# A helical minibinder against a DUF721 domain

The target was a DUF721 domain-containing protein from Croceimicrobium, and the binder a 66-residue design with three helices.

Target sequence: MDRNNTFKLGDAIGAFLKGHQLEERFFEAILKADWRDLMGDKVADKTNDISLEKGCLILYMSSAPLRQQLRLKQSRMIDYLNQKIGRGREPIRKVLIR

Starting design: SVEEMARRILRSPRRTALFALRALEEELEEQLREAEEAGEEGREEAEAIRRAQRILASARRRVEAR

Predicted structure:
């Protein structure tokens, strides 16, 4: 009885984490594939890599002026991207620009 | 869900669809390996992962037929 409850709780946590990872990989893939269409050529040309981890969108950029511009607009960028790719969800909760 | 992801893939341009399929298929293969390493405790999860793989394989065939 106690073992069954512990087993089900552990399974539920594991299944939740794996399901969440798959959704993040999906949203990350869409962001990567659509990045130029979403943000335009100037930003895309200076973006080296994108990752989405635990709700944090990490942008690796090769232009210091663009990094500064995007940092000033983080909330707007988050809202815009979630509106475009989220399908009613908010996969992006914060942005880290490196 | 995987079904919702498959529907989004089928509505996407070919490049986007193939990129998303590759990423999801690689993730499912890793999850399947982990579930199989768990033996009997992972059997039901492995079966669910294989079903998800079949859904994505069907989507891939449709994308590649374009």
């Amino acid at each position: 009885m106690d073992r069954n409850n512990t087993f089900k709780l552990g399974d539920a946590i594991g299944a939740f984490l794996k399901g969440h990872q798959l959704e993040e990989r999906f949203f990350e893939a869409i962001l990567k594939a659509d990045w130029r269409d979403l943000m335009g050529d100037k930003v895309a040309d200076k973006t080296n890599d994108i990752s989405l981890e635990k709700g944090c969108l990490i942008l690796y950029m090769s232009s210091a002026p663009l990094r500064q511009q995007l940092r000033l607009k983080q909330s707007r960028m988050i809202d815009y991207l979630n509106q475009k790719i989220g399908r009613g969800r908010e996969p992006i909760r914060k942005v880290l620009i490196r | 869900s995987v079904e919702e992801m498959a529907r989004r893939i089928l509505r996407s341009p070919r490049r986007t669809a193939l990129f998303a399929l590759r990423a999801l298929e690689e993730e499912l293969e890793e999850q399947l390996r982990e579930a199989e390493e768990a033996g009997e405790e992972g059997r039901e999860e492995a079966e669910a992962i294989r079903r998800a793989q079949r859904i994505l394989a069907s989507a891939r065939r449709r994308v590649e037929a374009r």

The binder's first two helices lay against a helical stretch of the target. Binder Met5, Ile9, Ala20 and Leu24 gathered around target Phe26, while Met5, Leu24, Glu27 and Leu28 covered target Leu22. At one end, binder Thr16 hydrogen-bonded to target Asp34; at the other, Gln31, Glu34 and Glu45 met target Lys18.

All structures and shifts in binding were computed, and none was confirmed by experiment. Each mutant changed only the binder and was compared with the baseline, the best design up to that point.

## 1. Phe19Tyr, Ala20Ile and Glu27Asp

These changes were predicted to hurt binding severely. No reliable complex emerged, leaving the cause open. Isoleucine added branched bulk beside target Phe26, tyrosine added a hydroxyl near target Ala29 and Ala33, and aspartate shortened the reach toward target Leu22 and Arg25.

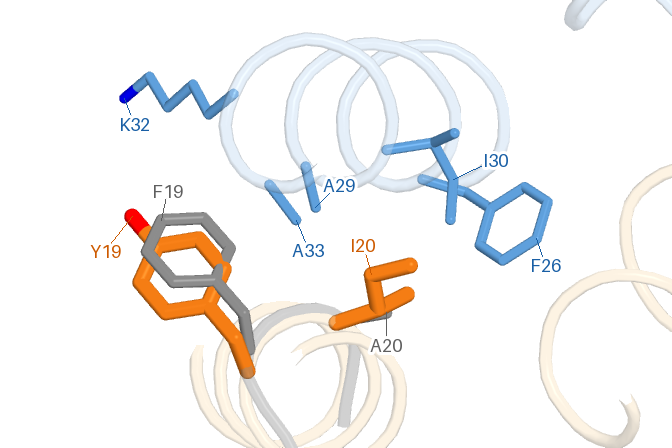
Phe19Tyr and Ala20Ile overlaid on the baseline pose near target Phe26 and Ala33, with old side chains gray, new ones orange and target residues blue. Each close-up shows one of several predicted models, with close polar atoms joined by dashes; only those that persist from model to model count as bonds in the text.

## 2. Met5Val, Glu27Leu and Glu34Asp

For this mutant, the modelled interface bound far worse, and its geometry was uncertain. Shorter side chains at binder positions 5 and 34 may have fallen short of target Phe26 and Lys18, respectively. Leucine also removed a negative charge beside target Arg25.

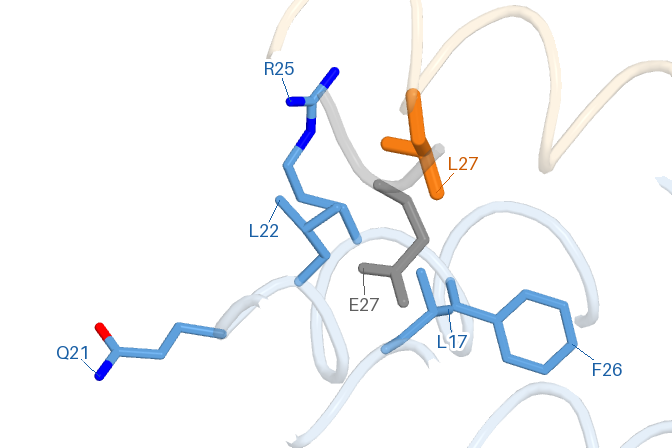
Glu27Leu with target Leu22 and Arg25.

## 3. Phe19Tyr and Gln31Lys

Compared with the baseline, this pair was predicted to reduce affinity sharply. The binder could not be placed reliably. Gln31, on the second helix, had hydrogen-bonded to the backbone of target Lys18; lysine may have brought repulsion there, although the tyrosine could also have been responsible.

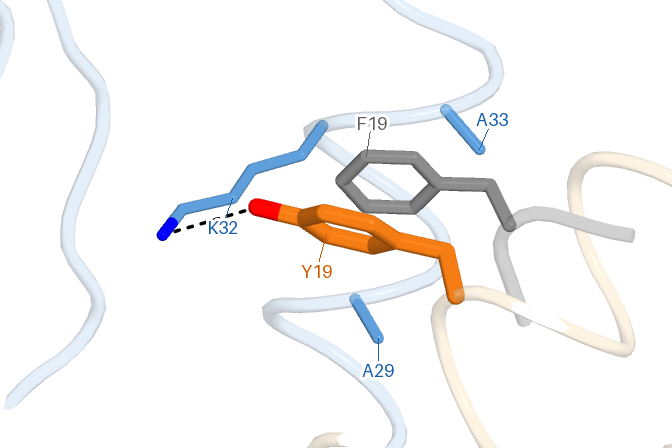
Phe19Tyr with target Ala29, Lys32 and Ala33.

## 4. Thr16Gly and Gln31Ala

Per the model, these changes probably impaired recognition greatly. No dependable pose was found. They removed the side chains that had hydrogen-bonded to target Asp34 and Lys18, plausibly loosening both ends of the second helix.

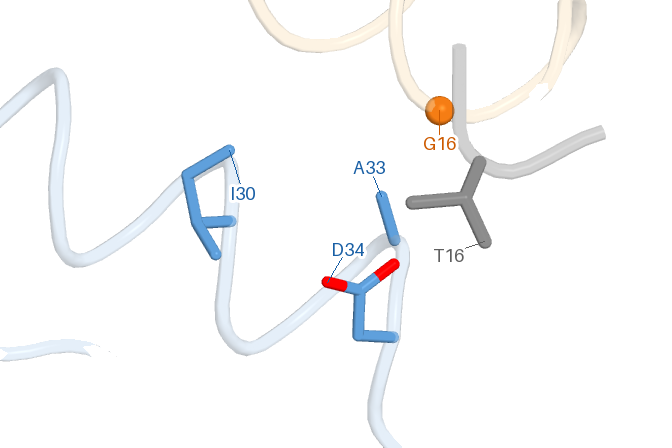
Thr16Gly with target Ile30, Ala33 and Asp34.

## 5. Arg8Ala and Arg33Glu

In the computational screen, this pair was predicted to strengthen binding. Arg8, on the first helix, had touched target Phe26 and hydrogen-bonded to the target's Ile85 backbone, but its positive charge lay near target Arg87. Alanine rested against Arg87 instead, perhaps relieving repulsion. Binder position 33 had no steady contact either way, though its charge reversal may have contributed. Despite losing the salt bridge from binder Glu45 to target Lys18, the mutant became the baseline.

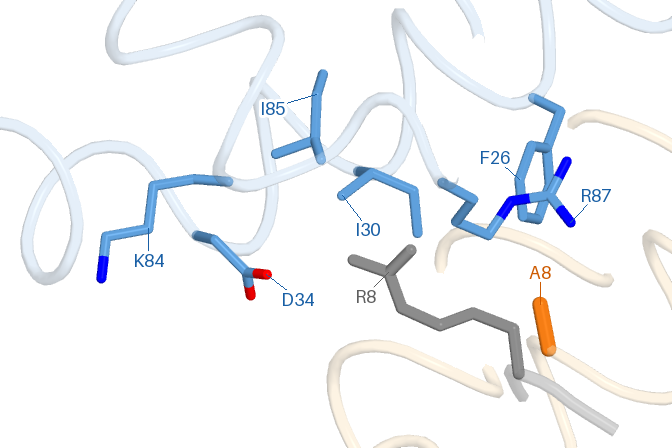
Arg8Ala with target Phe26, Ile85 and Arg87.

## 6. Ile9Val and Ala20Pro

This complex was predicted to bind much less tightly than the baseline, and had no well-defined arrangement. Both positions had touched target Phe26. Valine offered less surface, and proline, lacking a backbone amide hydrogen, may have distorted the second helix.

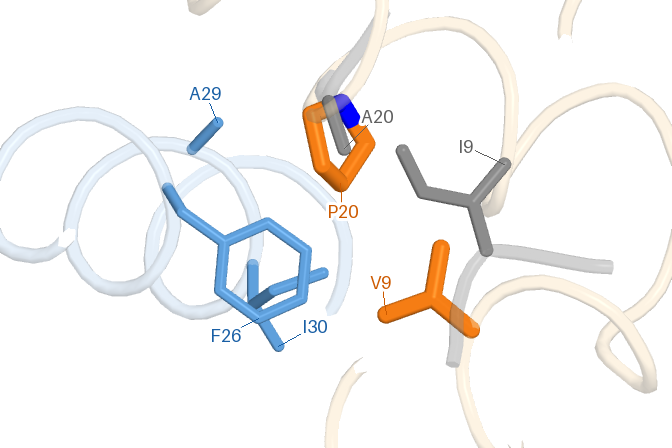
Ile9Val and Ala20Pro overlaid on the baseline pose near target Phe26 and Ile30.

## 7. Met5Lys, Ala8Met and Gln31Tyr

These changes were expected to hurt binding badly. With no trustworthy pose, the causes could only be inferred. Lysine put a charge where methionine had covered target Leu22 and Phe26, while the other changes added bulk beside target Arg87 and Lys18.

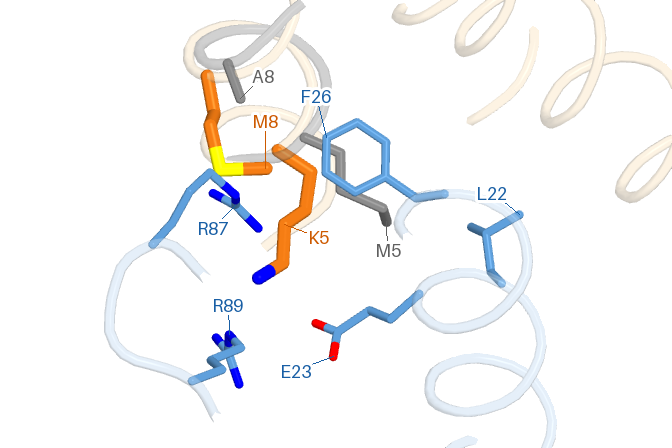
Met5Lys and Ala8Met overlaid on the baseline pose near target Leu22, Phe26 and Arg87.

## 8. Ala20Arg and Leu24Ala

For this mutant, predicted binding was far worse, and the docking remained unresolved. Arginine brought a long, charged chain to target Phe26, while alanine withdrew cover from target Leu22 and Phe26. Either could have spoiled this nonpolar patch.

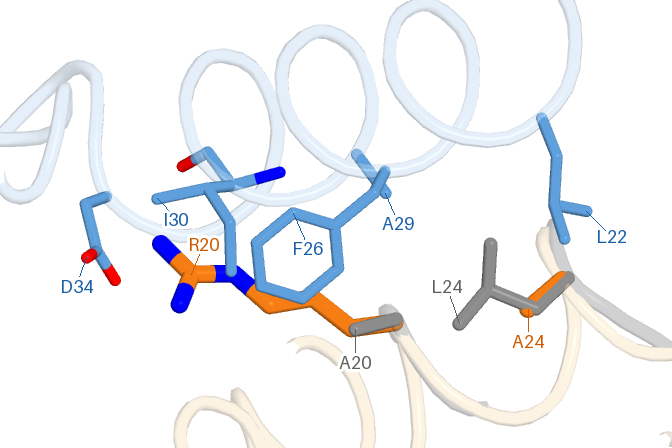
Ala20Arg and Leu24Ala overlaid on the baseline pose near target Leu22 and Phe26.

## 9. Ala8Ser and Arg54Glu

This pair was predicted to roughly preserve affinity. Serine kept alanine's contact with target Arg87 and added a hydrogen bond to it, which may merely have replaced one to water. Position 54, on the third helix, had no steady target contact. The baseline was retained.

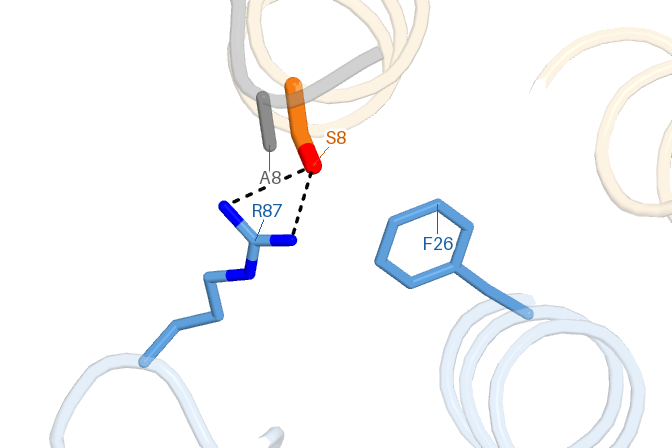
Ala8Ser with target Phe26 and Arg87.

## 10. Met5Tyr and Gln53Met

Per the model, these changes probably impaired recognition severely. Tyrosine kept methionine's contacts with target Leu22, Glu23 and Phe26 and added hydrogen bonds to the target backbone at Gly19 and Glu23. Binder position 53 stayed out of steady contact. The contacts did not explain the loss.

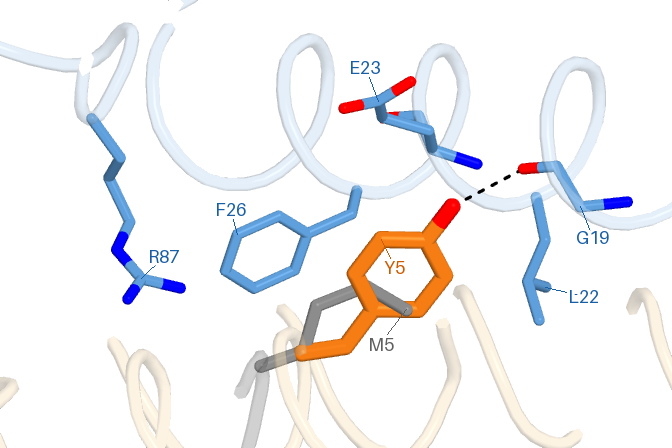
Met5Tyr with target Gly19, Leu22, Glu23 and Phe26.

## 11. Ala20Gly, Leu24Arg and Gln31Ser

This combination was predicted to weaken binding greatly, and gave no credible pose. Glycine tends to destabilize helices, arginine placed a charge against target Leu22 and Phe26, and serine was probably too short to reach the backbone of target Lys18.

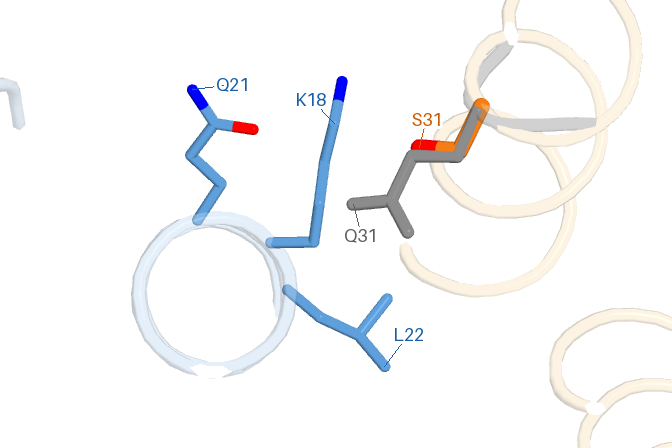
Gln31Ser overlaid on the baseline pose near target Lys18, Gln21 and Leu22.

## 12. Ser1Pro, Met5Ser and Thr16Ile

The modelled complex bound far less tightly than the baseline, with its orientation in doubt. Ser1 had only grazed target Glu23. Likelier causes were the loss of methionine's nonpolar surface at target Leu22 and Phe26, and of threonine's hydroxyl at target Asp34.

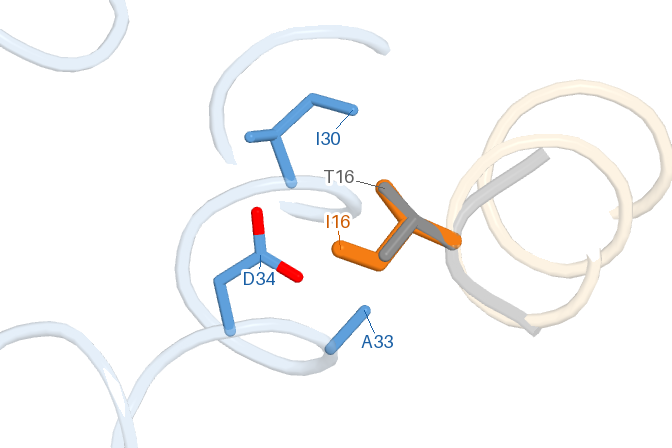
Thr16Ile overlaid on the baseline pose near target Ala33 and Asp34.

## 13. Leu10Ala, Phe19Glu and Gln31Arg

These changes were predicted to hurt binding heavily. Glutamate set a charge against nonpolar target Ala29 and Ala33. Arginine kept glutamine's contacts with target Lys18, but the salt bridge from binder Glu34 to that lysine disappeared, possibly through competition. Leu10 had no steady target contact, so any effect there was probably indirect.

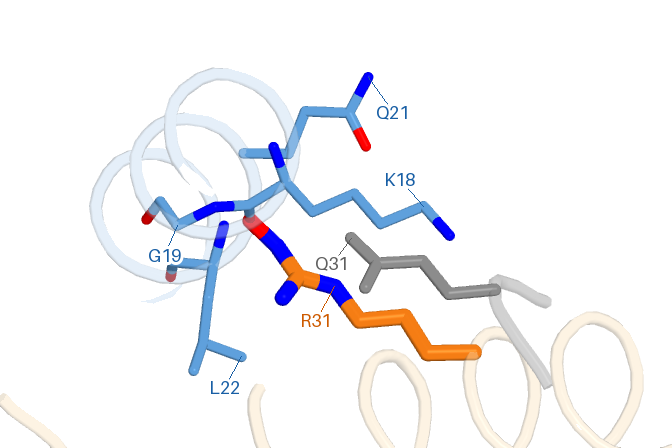
Gln31Arg with target Lys18, Gln21 and Leu22.

## 14. Ile9Met, Glu34Arg and Glu45Ile

For this mutant, the computed interface bound far worse. Methionine still touched target Phe26, but the binder shifted, and Ile45 met target Ile13. Arg34 lost the salt bridge to target Lys18, and binder Gln31 let go of that residue too. Removing both acids probably cost the binder its hold on the lysine.

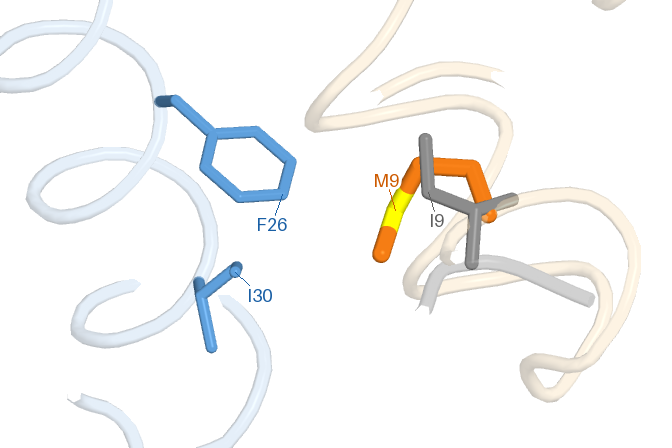
Ile9Met with target Phe26 and Ile30.

## 15. Ser12Met, Phe19Leu and Ala20Val

Compared with the baseline, these changes were predicted to enhance affinity. Ser12, in the loop between the first two helices, had made no steady contact; methionine reached target Phe26 and Ile30. Valine extended alanine's contact with Phe26 to target Ala29 and Ile30, while leucine kept target Ala33 but gave up Lys32. Fuller nonpolar coverage plausibly explained the gain, though no change was isolated. This mutant became the baseline.

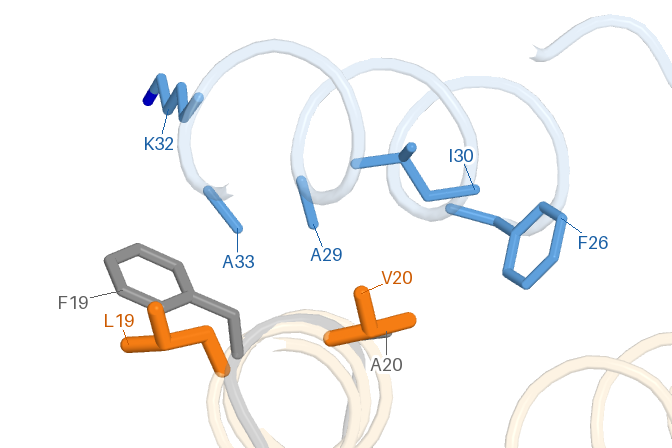
Ala20Val and Phe19Leu with target Phe26, Ala29, Ile30 and Ala33.

## 16. Met5Leu, Gln31Met and Ala46Arg

Per the model, this set probably impaired recognition. Leucine kept the contacts of Met5, and binder position 46 made no steady ones. Met31 lay against target Lys18, Gln21 and Leu22 but lacked glutamine's backbone hydrogen bond. That loss may have outweighed the restored salt bridge from binder Glu45 to Lys18.

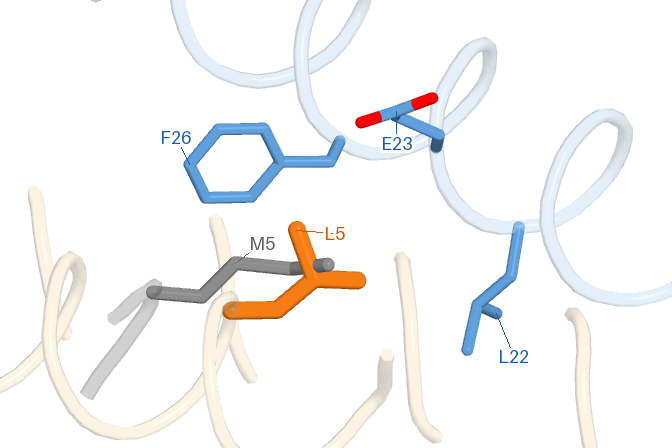
Met5Leu with target Leu22, Glu23 and Phe26.

## 17. Ile9Val, Leu24Glu and Glu45Met

In the screen, these changes were predicted to weaken binding drastically, and no convincing complex formed. Binder Ile9 and Glu45 had only brushed the target. Leu24 had nestled among target Leu22, Arg25 and Phe26, making a buried carboxylate there the likeliest problem.

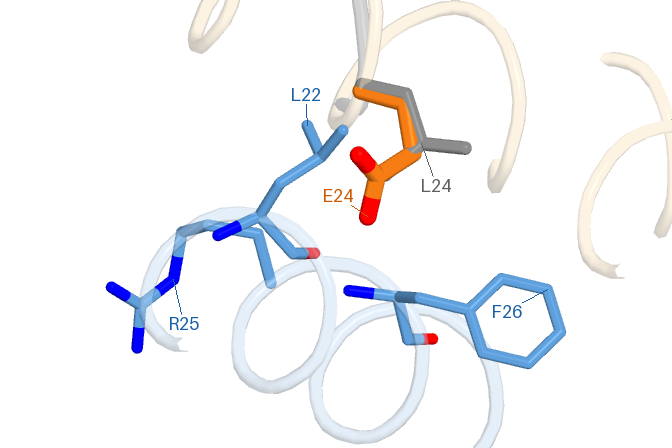
Leu24Glu overlaid on the baseline pose near target Leu22, Arg25 and Phe26.

## 18. Leu19Asn and Leu28Phe

This complex was predicted to bind much less tightly than the baseline. Asparagine still touched target Ala33 and gained a hydrogen bond to the target's Ala29 backbone; phenylalanine still touched target Leu22. Binder Leu24 lost target Arg25, while Glu45 regained target Lys18. These exchanges did not readily explain so large a drop.

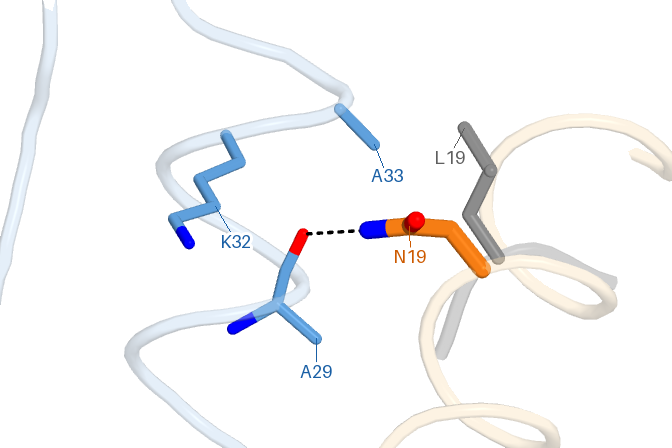
Leu19Asn with target Ala29, Lys32 and Ala33.

## 19. Ala8Leu, Leu24Tyr and Glu27Met

These changes were predicted to hurt binding severely, and the binder found no clear seat. Leucine may have crowded target Phe26 and Arg87, and tyrosine the space between target Leu22 and Phe26. Methionine removed the acid beside target Arg25.

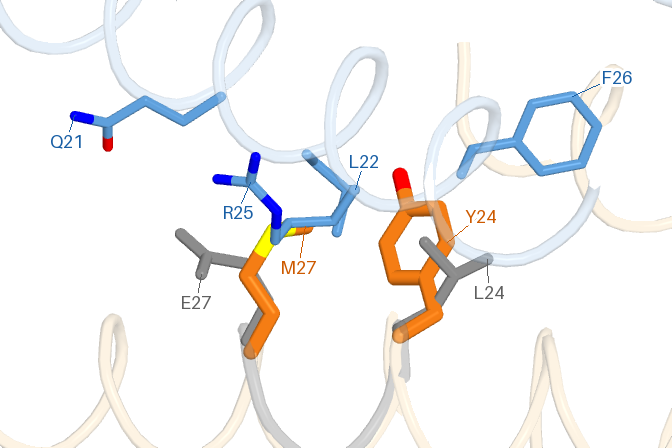
Leu24Tyr and Glu27Met overlaid on the baseline pose near target Leu22, Arg25 and Phe26.

## What the target wants from a binder

The best design was mutant 15, carrying Arg8Ala, Ser12Met, Phe19Leu, Ala20Val and Arg33Glu. It was predicted to bind far better than the start, with a confidently modelled interface.

Final design: SVEEMARAILRMPRRTALLVLRALEEELEEQLEEAEEAGEEGREEAEAIRRAQRILASARRRVEAR

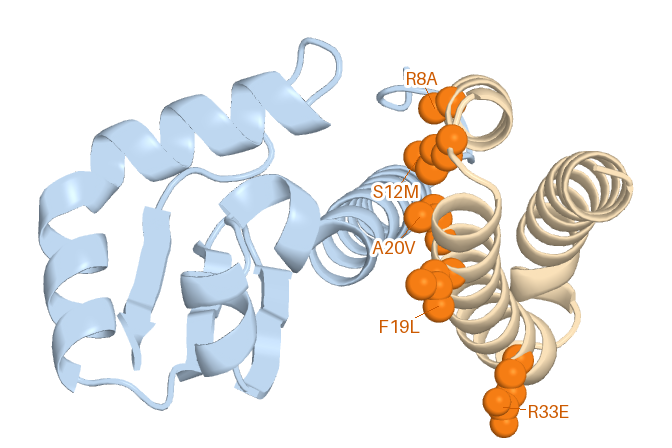
The final complex, with the target pale blue, the binder pale orange and side chains that differ from the start as orange spheres.

Because changes came in groups, individual preferences remained inferences. The predictions favored closely fitted nonpolar side chains over target Leu22, Phe26, Ala29, Ile30 and Ala33, supplied by binder Met5, Met12, Leu19, Val20, Leu24 and Leu28. Beside target Arg87, they favored a small, uncharged residue at binder position 8, either alanine or serine.

Around that core, they favored keeping binder Thr16 for target Asp34, Glu27 beside target Arg25, and Gln31 and Glu34 for the backbone and charge of target Lys18. They disfavored mutants that put charge or larger aromatic rings into the nonpolar patch, glycine or proline into the second helix, or positive charge near Lys18. An added hydrogen bond did not by itself signal better predicted binding.